# Side-chain chemistry at a minibinder interface with a bacterial SDR family oxidoreductase

This site on a bacterial SDR family oxidoreductase poses two chemical problems at once. A strand edge offers polar backbone groups that need hydrogen-bond partners, while the neighbouring helices present a largely nonpolar surface bordered by acidic residues. The starting 63-residue minibinder meets them with a strand, adjoining loops and a helix. All structures and binding effects described here are computed rather than measured.

Target sequence: MIGFTRALALELAPQQITVNAICPGWVDTEMAEQGMRAGAAASDMTFEEFREGALGRVPIKRIIQPEEVADLVAFLASPAAAAITGQTYNICGGQSMD

Starting binder: GHEYLIEDENGRPVLLFIRRPGRPPVIIQIPRPRPPRRVRVRLRDGRVITASLREAVRRLLRQ

The two are predicted to dock like this:
Amino acid sequence: MIGFTRALALELAPQQITVNAICPGWVDTEMAEQGMRAGAAASDMTFEEFREGALGRVPIKRIIQPEEVADLVAFLASPAAAAITGQTYNICGGQSMD
Amino acid sequence: GHEYLIEDENGRPVLLFIRRPGRPPVIIQIPRPRPPRRVRVRLRDGRVITASLREAVRRLLRQ
Repeated sequence: MIGFTRALALELAPQQITVNAICPGWVDTEMAEQGMRAGAAASDMTFEEFREGALGRVPIKRIIQPEEVADLVAFLASPAAAAITGQTYNICGGQSMD
Repeated sequence: GHEYLIEDENGRPVLLFIRRPGRPPVIIQIPRPRPPRRVRVRLRDGRVITASLREAVRRLLRQ
């Protein structure tokens, strides 16, 4: 996936087209909730206990809102981001730092 | 996994949204030199929406 992003970014850069990958962390969605419920059941915890533990490992100590991811996408698509290409962005509250 | 393609009004790709079961999604963005004001995407339930890029991404995340 990352190699695909870089290759496409190089191919399209002469046309002034940027290509970037965005990798969210825990996002406040039904799918994340279902994953947490399954994890809680497997660990003999309540959903709230599991969720608190999972988010406790996130440096900013909260779940990412879908709007935060959408805002990053909108910025990367804007003229202000024209020099940003071939990059991978973790939007994860510090959960991953690479 | 499940892949969703956001397109401009001419059917040209703008963003690939890759849903991964049990993992966070991966989003690959390919904006045109002039980003479109409106984009189209087919949601999981089959409906096609026309919205801003921001709203289309929000809808894909929420579905």

Each mutant carries one replacement in the binder and is compared with the template, the best design up to that point.

## The helix end and the pairing strand

The replacement p.Arg62Leu leaves predicted affinity essentially unchanged. At the end of the binder helix, Arg62 rests against target Pro66 and forms a salt bridge with target Glu67. Leucine keeps only the proline contact, suggesting that this charge pair contributes little overall. Arg62 stays.

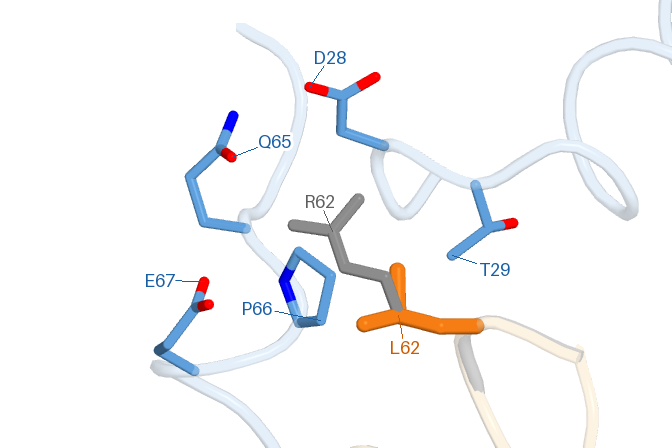
The p.Arg62Leu site, with the old side chain in gray, the new one in orange and target residues, including Pro66 and Glu67, in blue. Here and below, any dashes link polar atoms that lie close in one sampled model; some don't hold up in repeat predictions, and the text doesn't count them.

In the binder's third strand, p.Ile27Tyr is expected to reduce affinity. Ile27 forms a backbone hydrogen bond with target Ile22, whereas tyrosine only lies against that residue. Binder Ile30 also loses target Leu8 and Val19. The larger, more polar side chain may disturb strand pairing, and it is not retained.

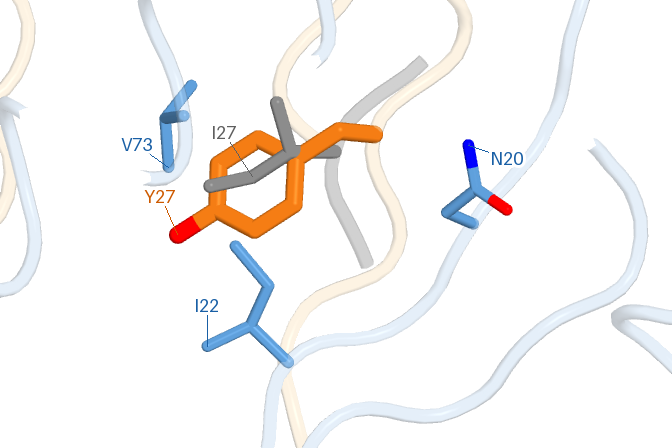
The p.Ile27Tyr site beside target Asn20, Ile22 and Val73, with the old binder overlaid on the new pose.

The p.Gln29Arg mutant is predicted to bind more tightly. Gln29 pairs with the backbone of target Asn20, hydrogen-bonds to that of target Val73, and contacts target Val73 and Leu76. Arginine instead pairs with target Thr18 and reaches target Ala77, bonding to its backbone. The strand register, meaning which residues face each other, slips by two: binder Pro25 now pairs with target Ile22, and binder Ile27 with target Asn20. The benefit may reflect this whole rearrangement. This mutant becomes the template.

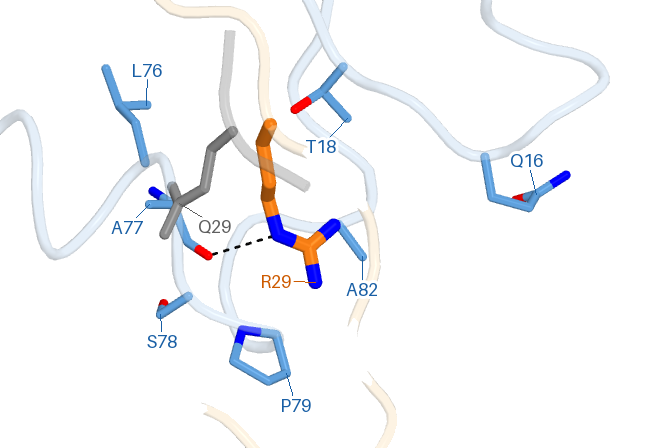
The p.Gln29Arg site near target Thr18, Leu76 and Ala77, with the old binder overlaid on the new pose.

With p.Ile27Gly, predicted affinity decreases sharply. Besides pairing with target Asn20, Ile27 lies against target Ile22 and Val73. Glycine keeps only a marginal contact with target Asn20, and binder Arg29 loses its bond to target Ala77. Removing the side chain probably leaves a nonpolar gap and loosens the strand. Ile27 remains.

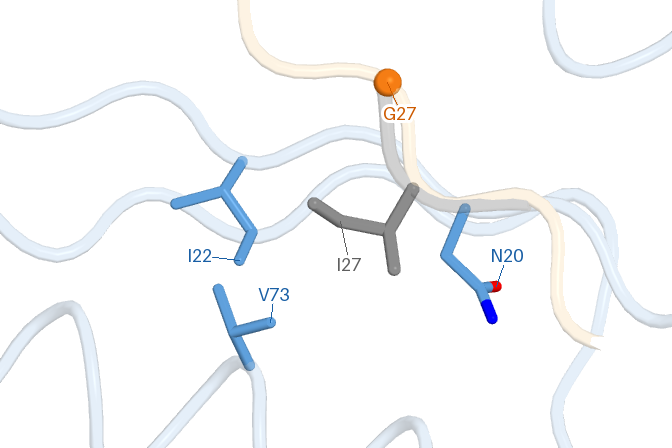
The p.Ile27Gly site with target Asn20, Ile22 and Val73.

## The helix face, the strand and its flanking loops

On the binder helix, p.Arg58Leu is expected to enhance affinity. In this template Arg58 touches target Pro66 and Glu67 without the salt bridge it had at the start, and leucine preserves both contacts. Binder Arg62 trades a bond to the backbone of target Asp28 for a salt bridge with target Glu67, while binder Leu15 gains target Ala77. A compact nonpolar residue plausibly suits a position that mainly supplies packing. Leu58 joins Arg29 in the template.

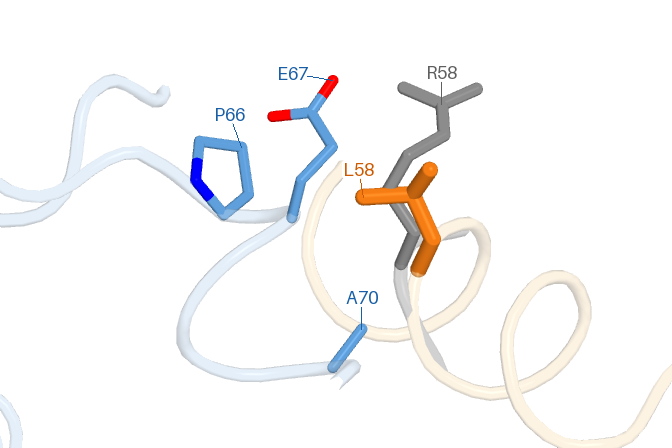
The p.Arg58Leu site with target Pro66, Glu67 and Ala70.

In the loop after the pairing strand, p.Pro31Arg brings a large predicted loss. Pro31 contacts target Gln16 and Ile17. Arg31 instead bonds to the backbones of target Thr18 and Ala77, previously the partners of binder Arg29. The pose shifts, and binder Pro25 loses its pairing with target Ile22. The two arginines may be competing for one site. The template keeps Pro31.

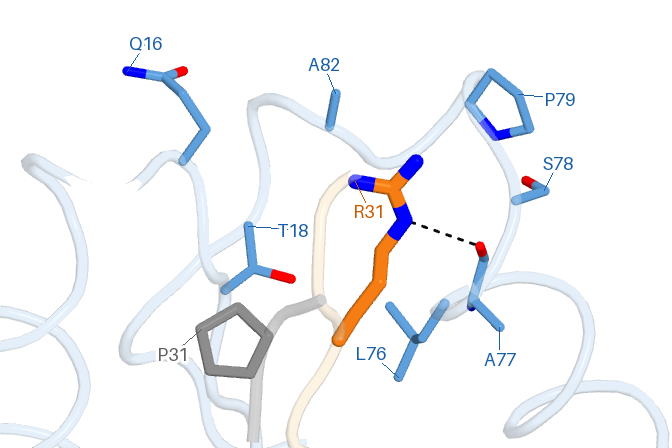
The p.Pro31Arg site near target Gln16, Thr18 and Ala77, with the old binder overlaid on the new pose.

The p.Ile27Phe mutant is predicted to bind about as tightly as the template. Phenylalanine preserves the backbone bond to target Asn20 and the contact with target Val73, and adds target Ile22. A larger hydrophobic group apparently fits in this register without offering an advantage, so Ile27 stays.

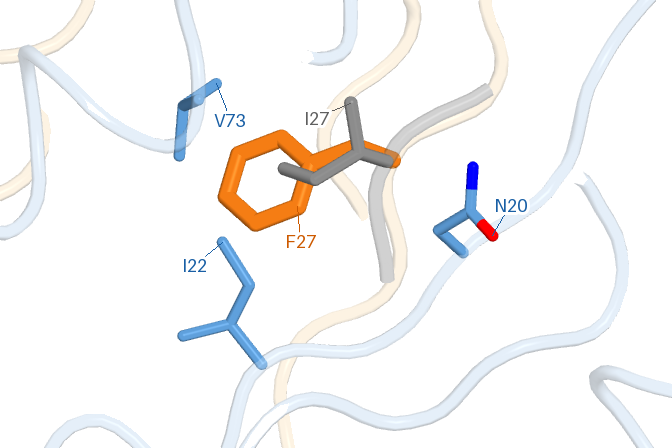
The p.Ile27Phe site with target Asn20, Ile22 and Val73.

For p.Arg20Gln, predicted affinity holds steady. This binder loop position grazes target Phe4 as arginine and target Met1 as glutamine, consistent with a peripheral role. The replacement is not carried forward.

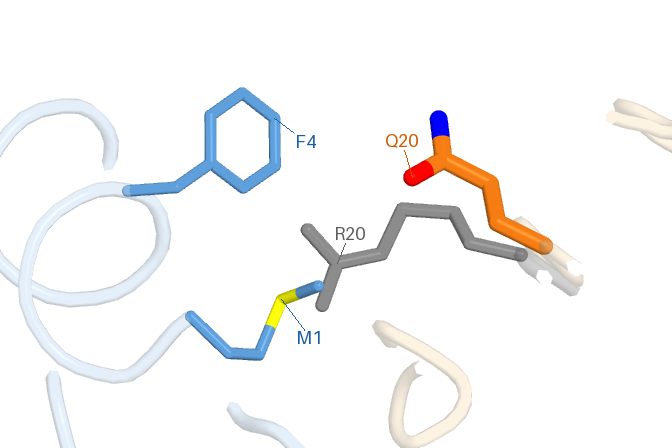
The p.Arg20Gln site with target Met1 and Phe4.

With p.Arg29Ala, predicted affinity increases. Arginine's bonds to the backbones of target Thr18, Ala77 and Ser78 give way to backbone pairing between alanine and target Asn20. The strand returns to its starting register, with binder Ile27 opposite target Ile22 and binder Pro31 bonded to target Thr18. Binder Arg19 and Pro25 gain contacts with target Met31. The position facing target Asn20 may be best suited to a small side chain: glutamine fits imperfectly, arginine escapes by shifting the strand, and alanine lets it settle. Ala29 enters the template alongside Leu58.

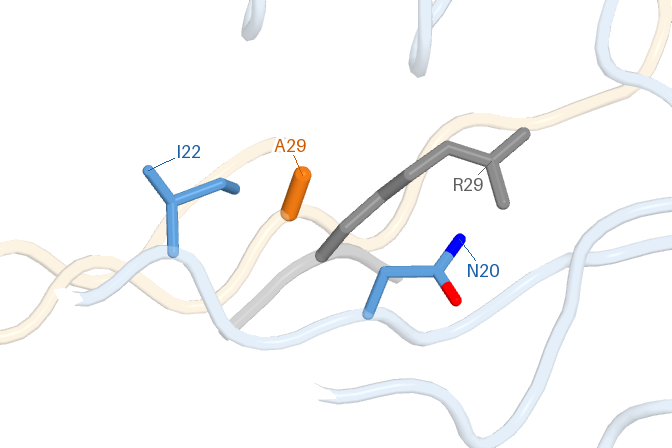
The p.Arg29Ala site beside target Asn20 and Ile22, with the old binder overlaid on the new pose.

## The rim of the interface

At the helix end, p.Arg62Trp gives a predicted loss. Tryptophan exchanges the salt bridge with target Glu67 for contacts with target Val27, Thr29, Pro66 and Val69. The binder moves, and its Arg19 and Pro25 leave target Met31. Because leucine is tolerated here in the starting design, bulk and displacement are likelier causes than the missing charge. Arg62 is kept.

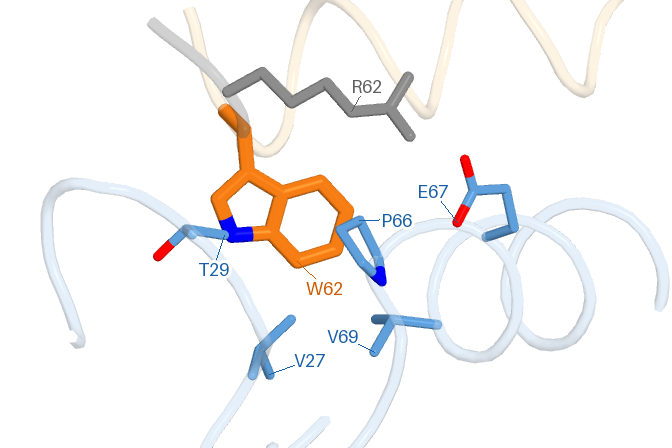
The p.Arg62Trp site with target Val27, Thr29, Pro66, Glu67 and Val69.

The p.Phe17Ile mutant, altered in the binder's second strand, is predicted to bind more weakly. Phe17 only brushes target Met31, and isoleucine has no consistent target contact. Elsewhere, binder Pro24, Pro25 and Ile28 lose target Gly25, Met31 and Phe4, respectively. The ring may therefore support the binding surface indirectly, and it stays in the template.

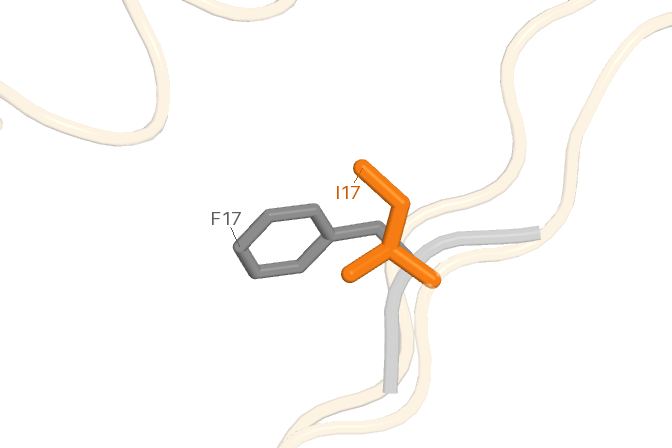
The p.Phe17Ile site, with the old binder overlaid on the new pose and no target residue near enough to draw.

The loop replacement p.Pro35Trp is expected to reduce affinity substantially. Proline sits against target Pro79, whereas tryptophan contacts target Ala77. Binder Ile27 loses target Val73, and the backbone bond between binder Pro31 and target Thr18 disappears. Exchanging a compact, rigid residue for a bulky one probably distorts the loop and the adjoining strand. Pro35 is retained.

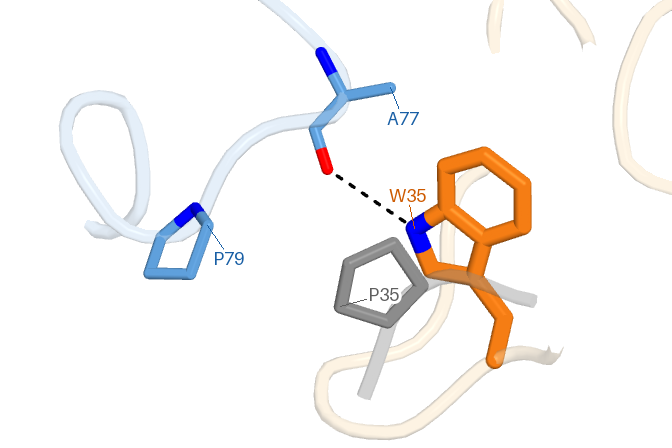
The p.Pro35Trp site with target Ala77 and Pro79.

## The strand exit and the binder sheet

Made in the Ala29 template, p.Pro31Arg has no appreciable effect on predicted affinity. Arginine keeps proline's backbone bond to target Thr18 and its contact with target Ala77, adding target Ser78 and Ala82. The contrast with the same replacement in the Arg29 template fits the proposed competition, since position 31 now already occupies this site. Pro31 stays.

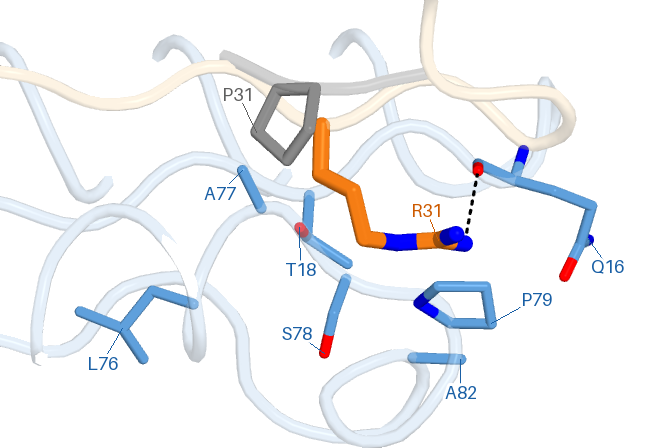
The p.Pro31Arg site with target Thr18, Ala77, Ser78 and Ala82.

With p.Arg32Gln, predicted affinity decreases. Arg32, in the same loop, lies against target Ile17, which glutamine scarcely reaches. Binder Pro33 picks up that contact, but binder Pro31 loses its bond to target Thr18. Arginine's longer aliphatic stem may help hold the loop against the target, and the template keeps it.

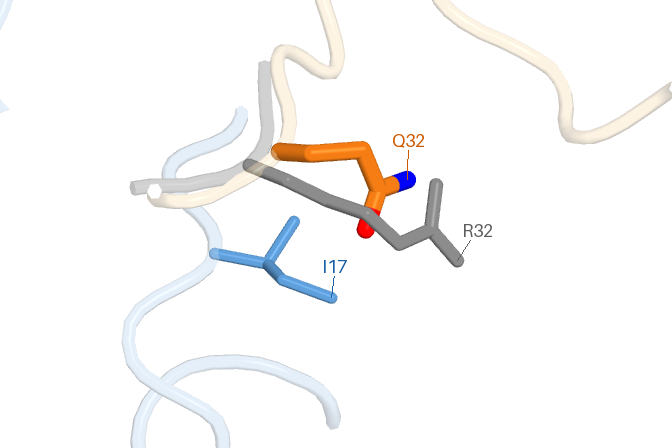
The p.Arg32Gln site with target Ile17.

The replacement p.Pro31Ser is predicted to be roughly neutral. Serine maintains the interactions with target Thr18 and Ala77 and adds a hydrogen bond to the latter's backbone, while binder Pro25 loses target Met31. The proline ring seems dispensable here, but the template is unchanged.

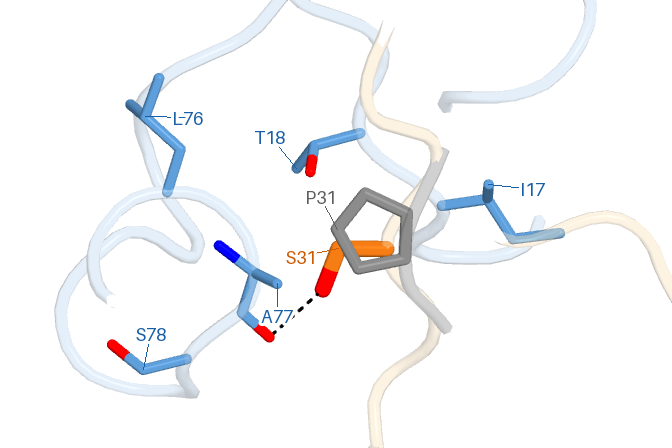
The p.Pro31Ser site with target Thr18, Ala77 and Ser78.

In the second strand, p.Phe17Leu produces a predicted loss. Leucine lacks phenylalanine's glancing contact with target Met31, and binder Pro31 no longer bonds to target Thr18. Neither aliphatic residue substitutes for the ring, which suggests a structural role, although direct target contacts do not explain the preference. Phe17 remains.

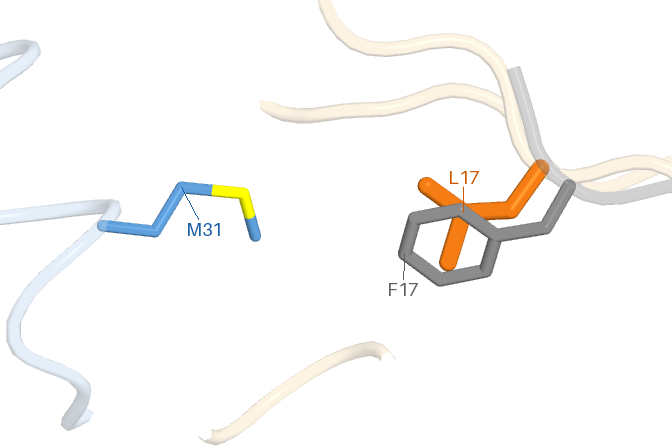
The p.Phe17Leu site with target Met31.

For p.Pro31Ile, expected affinity is about that of the template. The backbone bond to target Thr18 and the contact with target Ala77 again persist. Binder Ile30 gains target Leu8, while binder Ile27 and Pro35 lose target Val73 and Pro79, respectively. These changes may offset one another, and isoleucine is not adopted.

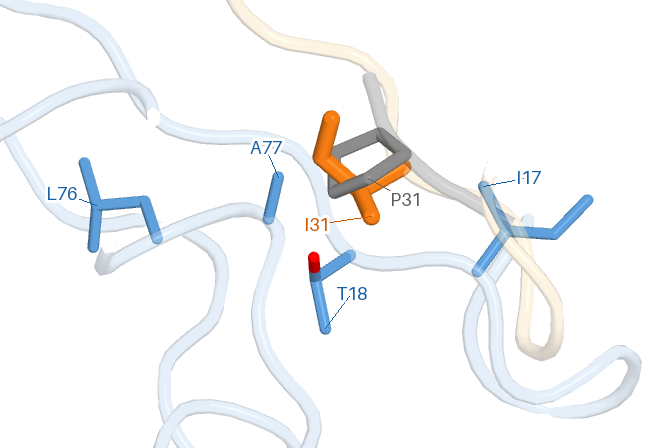
The p.Pro31Ile site with target Ile17, Thr18, Leu76 and Ala77.

The p.Ile27Glu mutant is predicted to bind far more weakly. Ile27 pairs with target Ile22 and fits against target Ile22 and Val73. Glutamate instead contacts target Phe4 and hydrogen-bonds to target Thr5. The strand slips, pairing binder Val26 and Ile28 with target Ile22 and Asn20, respectively. The cost of burying a carboxylate among nonpolar residues probably drives this rearrangement. Ile27 is kept.

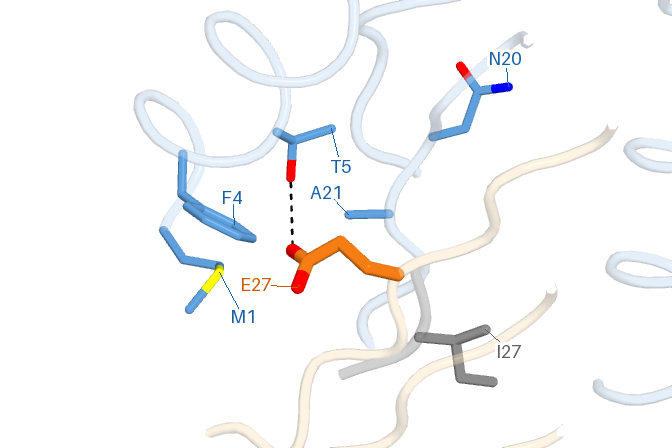
The p.Ile27Glu site near target Phe4, Thr5 and Asn20, with the old binder overlaid on the new pose.

## The whole interface

The best design carries p.Gln29Ala, reached by way of arginine, and p.Arg58Leu. It is predicted to bind much more tightly than the starting binder, and its interface is modelled with confidence.

Final binder: GHEYLIEDENGRPVLLFIRRPGRPPVIIAIPRPRPPRRVRVRLRDGRVITASLREAVLRLLRQ

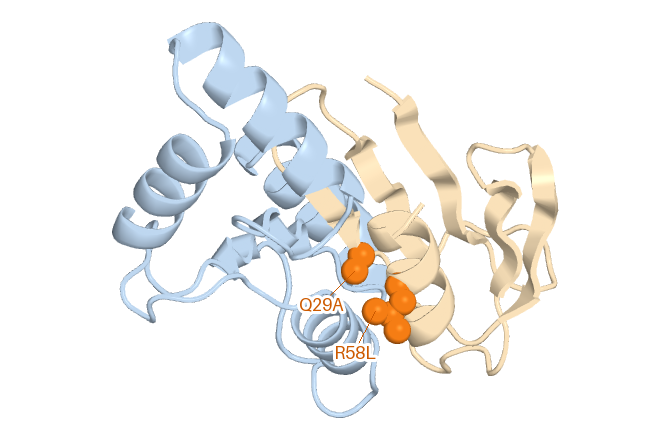
The final complex, with the target in pale blue, the binder in pale orange and the side chains that differ from the start as orange spheres.

The predictions favor a binder strand whose backbone pairs with target Ile22, Asn20 and Thr18 through positions 27, 29 and 31. Binder position 27 calls for a hydrophobic side chain against target Ile22 and Val73. Isoleucine serves, as does phenylalanine in the shifted register, while tyrosine and especially glycine and glutamate are disfavored in the templates tested. Alanine is preferred at binder position 29, and with it in place, position 31 accepts proline, arginine, serine or isoleucine.

On the binder helix, the predictions favor leucine over arginine at position 58, even beside target Glu67. Binder Leu53, Val57 and Leu61 cover the nonpolar face of the target helix, and binder Arg54 pairs with target Asp71, although these positions are untested. Around the rim, the modelled preference is to keep binder Phe17, Arg32 and Pro35 and to avoid tryptophan at positions 35 and 62. Added side-chain contacts alone do not reliably raise predicted affinity, so each replacement is best judged by what it also does to strand pairing and the surrounding packing.